Scientist: The target is the bacterial antitoxin RelB, with this sequence: MLESRVQEGKKGMTYGVEYLTVVQREDIPRLDTAIFMNAKKAIETKLQTAPAVFGKPLRQSLKGHRSLRVEDYRIVYRVESDIVVIIAMRHRRDVYHIAEMRV

The starting design is an 89-residue minibinder: EERLLRLIALAAAKMARIAKRLGKRQPPEKAAQTAYFLLSSEIQKELQKQGASKKEMKIVYKKVDKIGLKYIKKIKKKEKKKKKKKKKQ

How does it sit?

Colleague: Its second helix lies across the target, with Phe37 among the target's Tyr19, Ile28, Phe36 and their neighbours, and Ser41 and Lys45 along a target strand. Its third helix meets the target's Met37, Lys40 and Glu44. All structures and binding effects here are predictions from computer-built interfaces, not measurements.

Scientist: Take Phe37Tyr with Tyr61Gln. Phe37 fills that largely hydrophobic patch, and Tyr61 hydrogen-bonds to the target's Lys40 and Glu44.

Colleague: The predicted loss is large, and no reliable pose emerges. Burying a hydroxyl at 37 could be costly, but the change at 61 may contribute.

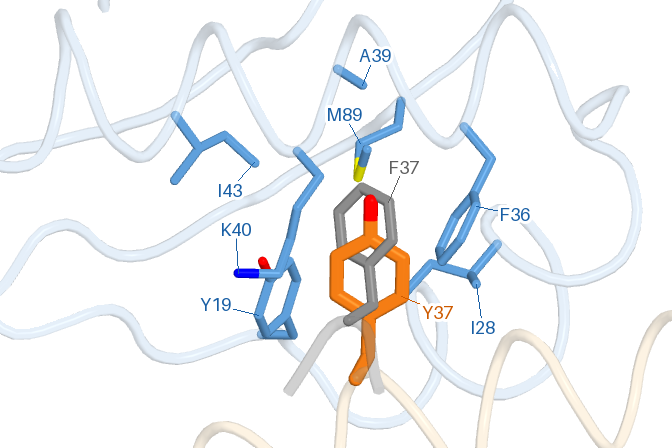
Phe37Tyr, with the old side chain gray, the new one orange, and target residues including Tyr19, Ile28 and Phe36 blue. These views use one predicted model apiece and draw its polar contacts as dashes; the text follows the consensus of the predictions, so the two can differ.

Scientist: What about Gln48Arg? The binder's Gln48 has no stable target contact.

Colleague: Computed binding is essentially unchanged. The arginine only grazes the target's Asp82, probably too little to matter.

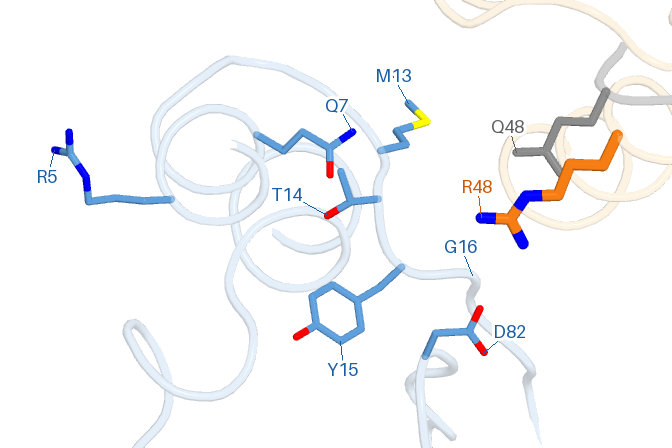
Gln48Arg, shown with the target's Thr14, Tyr15 and Asp82.

Scientist: And Lys45Glu with Gln48Glu? Lys45 forms a salt bridge with the target's Glu18, while Gln48 is free.

Colleague: That variant is predicted to bind more weakly, with an uncertain placement. Turning attraction to Glu18 into repulsion is a plausible cause, though the two changes aren't separated.

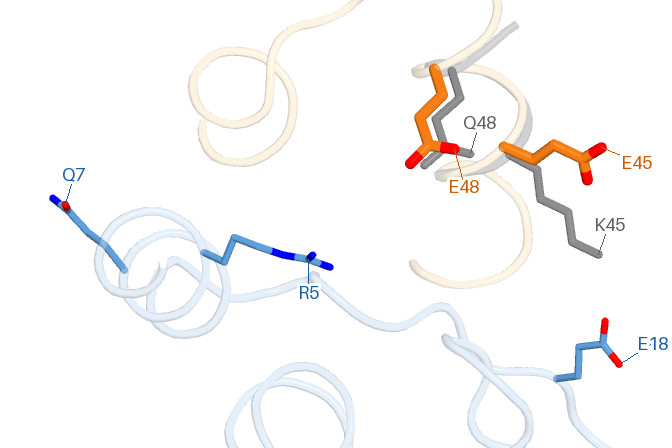
Lys45Glu and Gln48Glu, with the target's Arg5, Gln7 and Glu18.

Scientist: Suppose the change is Phe37Ile, replacing the ring that touches the target's Tyr19, Phe36 and Met89.

Colleague: Computed binding goes down, and the pose is unreliable. Isoleucine is hydrophobic too, but its short, branched shape probably cannot fill the space a flat ring does.

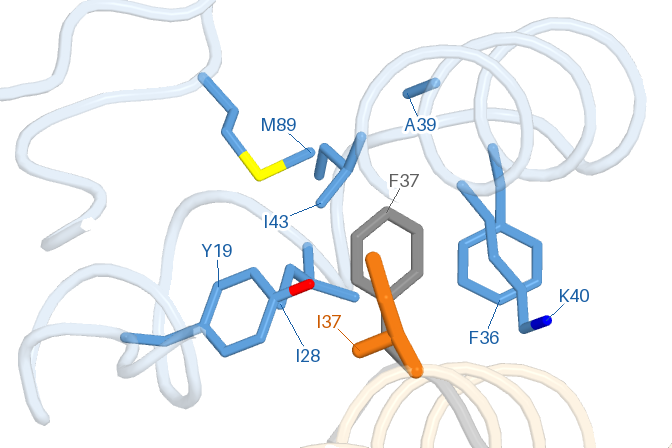
Phe37Ile amid the target's Tyr19, Ile28, Phe36 and Met89.

Scientist: Does Arg25Glu matter? That arginine, in the binder's first helix, makes no lasting target contact.

Colleague: Predicted binding stays about level. The glutamate merely brushes the target's own Arg25, so the opposite charges seem to offer little.

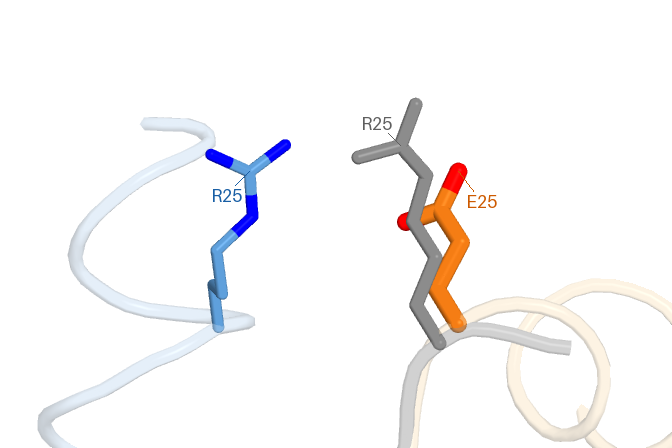
The binder's Arg25Glu beside the target's Arg25.

Scientist: How about Ser41Asp with Leu69Met? Ser41 hydrogen-bonds to the backbone of the target's Val17, and Leu69 rests on its Met37.

Colleague: It is predicted to bind worse, without a dependable pose. Aspartate lacks serine's donor hydroxyl and brings negative charge near the target's Glu18, but the methionine could also be responsible.

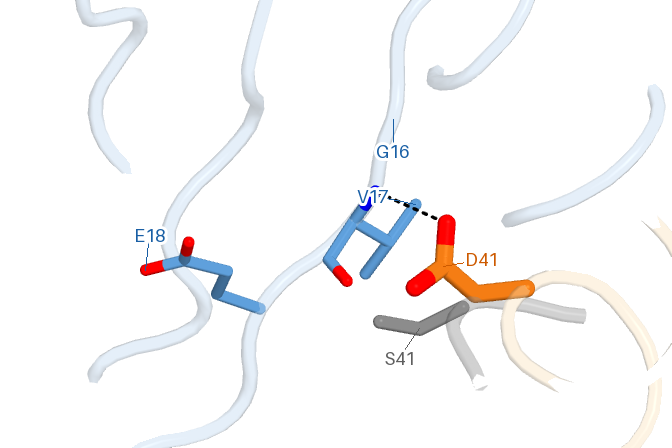
Ser41Asp by the target's Gly16, Val17 and Glu18.

Scientist: What if Phe37Tyr comes with Ile72Asp? Phe37 occupies the hydrophobic patch, and Ile72, in the third helix, has no steady partner on the target.

Colleague: Computed binding falls sharply, and no convincing pose is found. Both variants with Tyr37 fare badly, which casts suspicion on the hydroxyl, though neither isolates it.

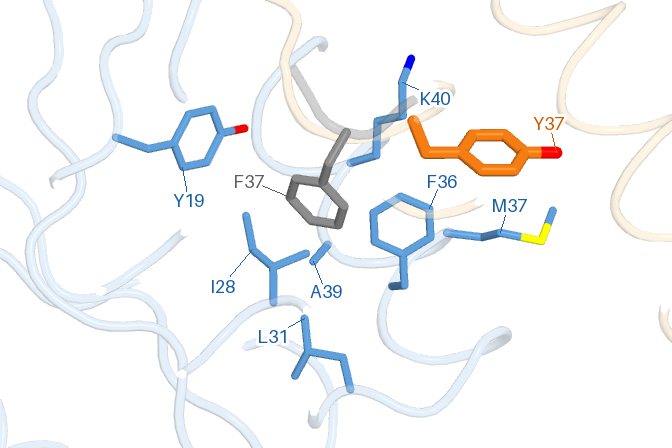
Phe37Tyr among the target's Tyr19, Ile28, Leu31 and Phe36.

Scientist: Consider Gln48Val, again at the binder glutamine with no stable contact.

Colleague: This is predicted to bind more tightly, and it becomes the parent sequence. The valine makes no steady contact either, and the binder's Ser40 and Tyr61 lose their hydrogen bonds to the target, so the contacts don't explain the gain.

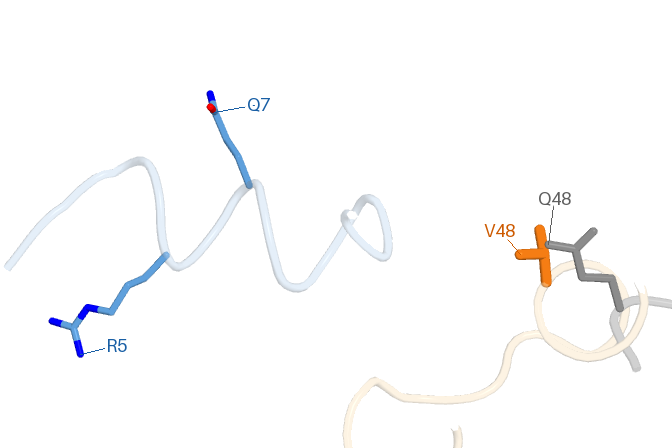
Gln48Val, with the target's Arg5 and Gln7.

Scientist: On that parent, what does Gln44Tyr do? The binder's Gln44 touches the target's Thr14 and hydrogen-bonds to its Gln48.

Colleague: There is no clear predicted difference, so Gln44 stays. Tyrosine lies against the target's Met13, Tyr15 and Gly16 and hydrogen-bonds to the backbone of Thr14 and Tyr15, perhaps just trading one set of interactions for another.

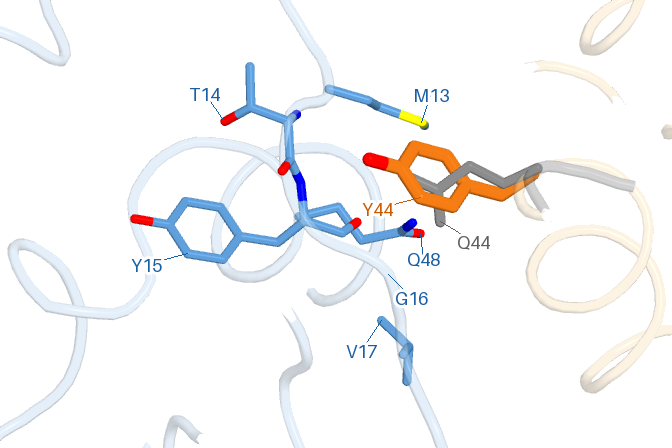
Gln44Tyr with the target's Met13 to Val17 and Gln48.

Scientist: And Lys54Pro with Tyr61Asn, both in the third helix? Lys54 has no regular target contact, and Tyr61 now only skims the target's Gln48.

Colleague: The predicted gain is large, and both changes join Val48 in the parent sequence. Pro54 nestles against the target's loop at Gly12, while Asn61 touches its Glu44 and hydrogen-bonds to its Gln48. The binder's Ser40 also gains a hydrogen bond to the target's Lys40. Compact side chains may let the helix seat better, but neither change can take the credit alone.

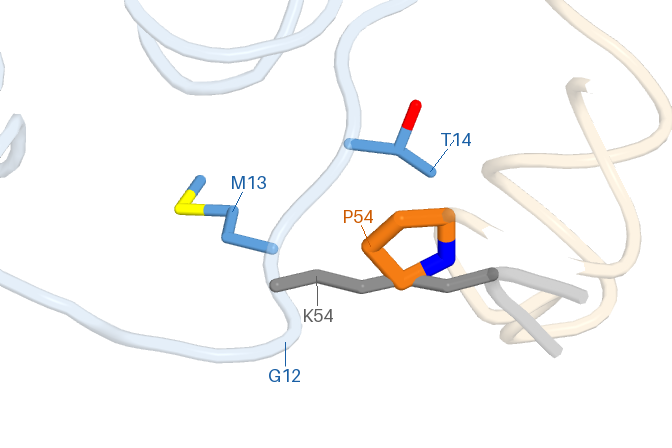
Lys54Pro by the target's Gly12, Met13 and Thr14, with the old binder laid onto the new pose.

Scientist: What of Gln33Met with Ile72Leu? In this parent, Gln33 hydrogen-bonds to the backbone of the target's Ile28 and Leu31, and both binder residues touch its Phe36.

Colleague: That is predicted to bind much more weakly. Met33 still meets Phe36 but cannot make those hydrogen bonds, and Leu72 loses steady contact. The binder's Ser40 and Ser41 lose their hydrogen bonds too. Either change could be the cause.

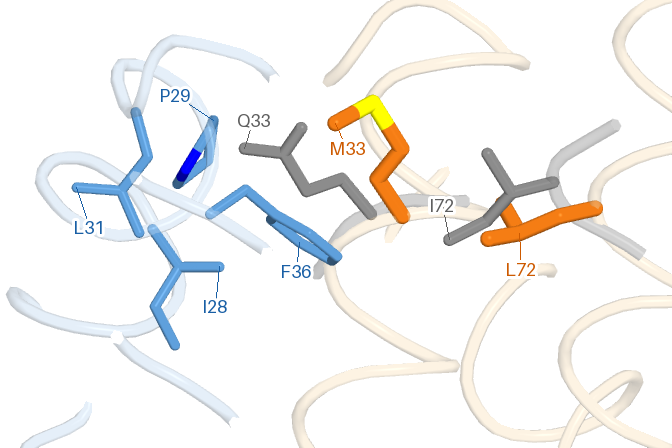
Gln33Met and Ile72Leu, with the target's Ile28, Pro29, Leu31 and Phe36.

Scientist: Then Ile72Thr alone, at that contact with the target's Phe36?

Colleague: Computed binding drops steeply. Threonine doesn't hold the contact, the pose shifts, and the binder's Gln33 loses its backbone hydrogen bonds. Since leucine also loses touch with Phe36, isoleucine's shape may matter as well as its hydrophobicity.

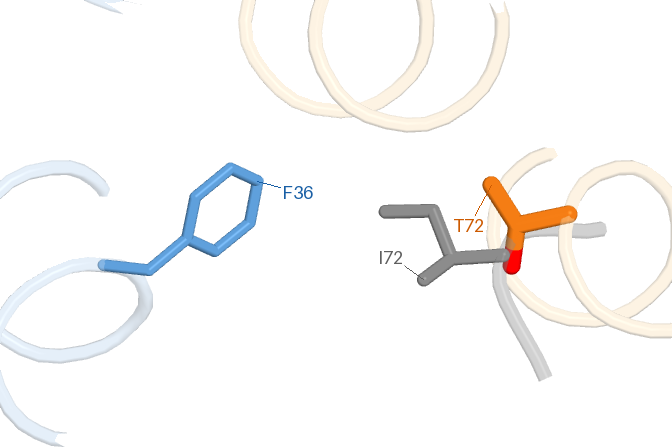
Ile72Thr beside the target's Phe36.

Scientist: How does Gln26Glu fare? This binder loop residue hydrogen-bonds to the backbone of the target's Gln24 and leans on its Pro29.

Colleague: It brings a large predicted loss and no trustworthy pose. Glutamate is nearly the same shape but lacks the amide hydrogens, so it probably cannot bond to a backbone carbonyl.

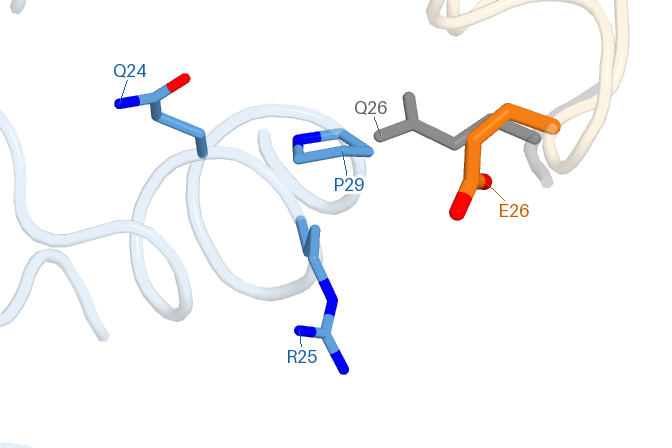
Gln26Glu near the target's Gln24, Arg25 and Pro29.

Scientist: What about Gln33Met with Phe37Leu? Gln33 binds the target's backbone, and Phe37 touches its Tyr19, Ile28, Phe36, Lys40 and Met89.

Colleague: The variant is predicted to bind far worse. Leu37 keeps most of those neighbours but misses Met89, and Met33 again lacks the backbone hydrogen bonds. A less complete fit and lost polar anchoring may both count.

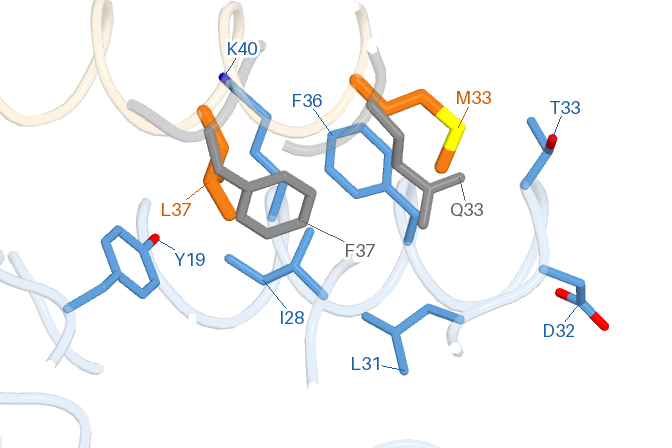
Phe37Leu and Gln33Met, with the target's Tyr19, Ile28, Leu31 and Phe36.

Scientist: And Asp65Asn? The binder's Asp65 forms a salt bridge with the target's Lys40, but also sits near its negative Glu44.

Colleague: Computed binding goes down a long way. Asparagine still hydrogen-bonds to Lys40, but without the charge. The salt bridge appears to be worth more than any relief from repulsion by Glu44.

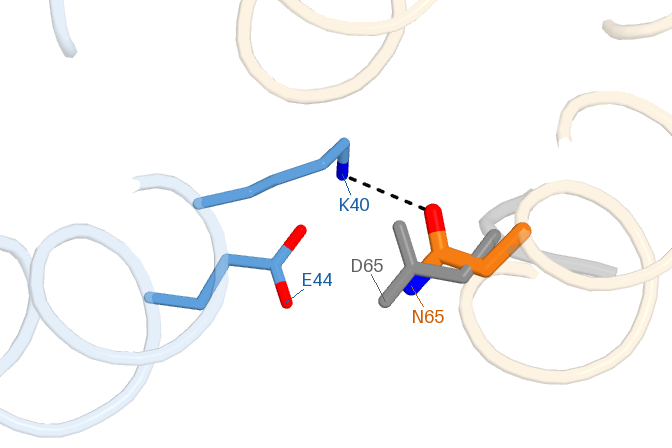
Asp65Asn with the target's Lys40 and Glu44.

Scientist: What does Tyr36Phe do? The binder's Tyr36 lies against the target's Phe36 and Lys40.

Colleague: It gives a predicted loss. The ring keeps both contacts and adds the target's Met37, while the binder's Gln26 loses its hold on the target's Gln24 and Pro29. The hydroxyl has no evident target partner, so the local contacts don't explain this.

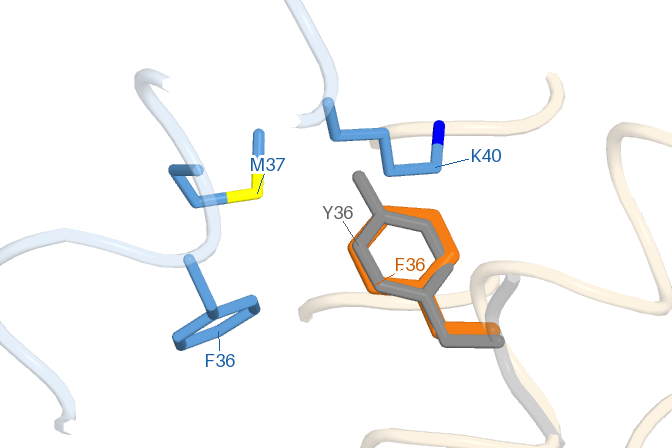
The binder's Tyr36Phe with the target's Phe36, Met37 and Lys40.

Scientist: Which design comes out best overall?

Colleague: The one carrying Gln48Val, Lys54Pro and Tyr61Asn. It is predicted to bind far more tightly than the start, with a confidently modelled interface. Its sequence is: EERLLRLIALAAAKMARIAKRLGKRQPPEKAAQTAYFLLSSEIQKELVKQGASPKEMKIVNKKVDKIGLKYIKKIKKKEKKKKKKKKKQ

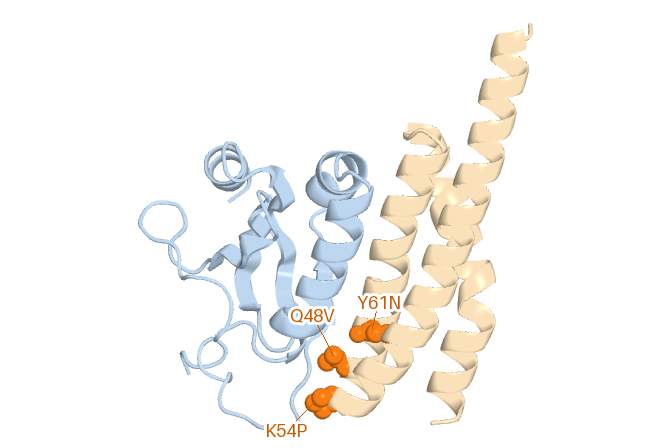
The final complex, with the target pale blue, the binder pale orange, and side chains that differ from the start as orange spheres.

Scientist: So what does this target want from a binder?

Colleague: The predictions favor phenylalanine at binder position 37 for the hydrophobic patch, with Tyr36 and Ile72 against the target's Phe36. They favor a hydrogen-bond donor at 26, as glutamine provides, and a negative charge at 65 for the target's Lys40. Valine is favored at 48, and in the final pose it touches the target's Thr14, Tyr15 and Asp82. Pro54 and Asn61 are favored as a pair. Gln33 and Ser41, which bind the target's backbone, and Lys45, which pairs with its Glu18, also look worth keeping, though they change only in combinations.

The predictions argue against shrinking the side chain at 37, making 72 polar, putting an acid at 26, or neutralizing 65. Even a very similar side chain can be costly in these models when it gives up a donor, a charge or a close fit.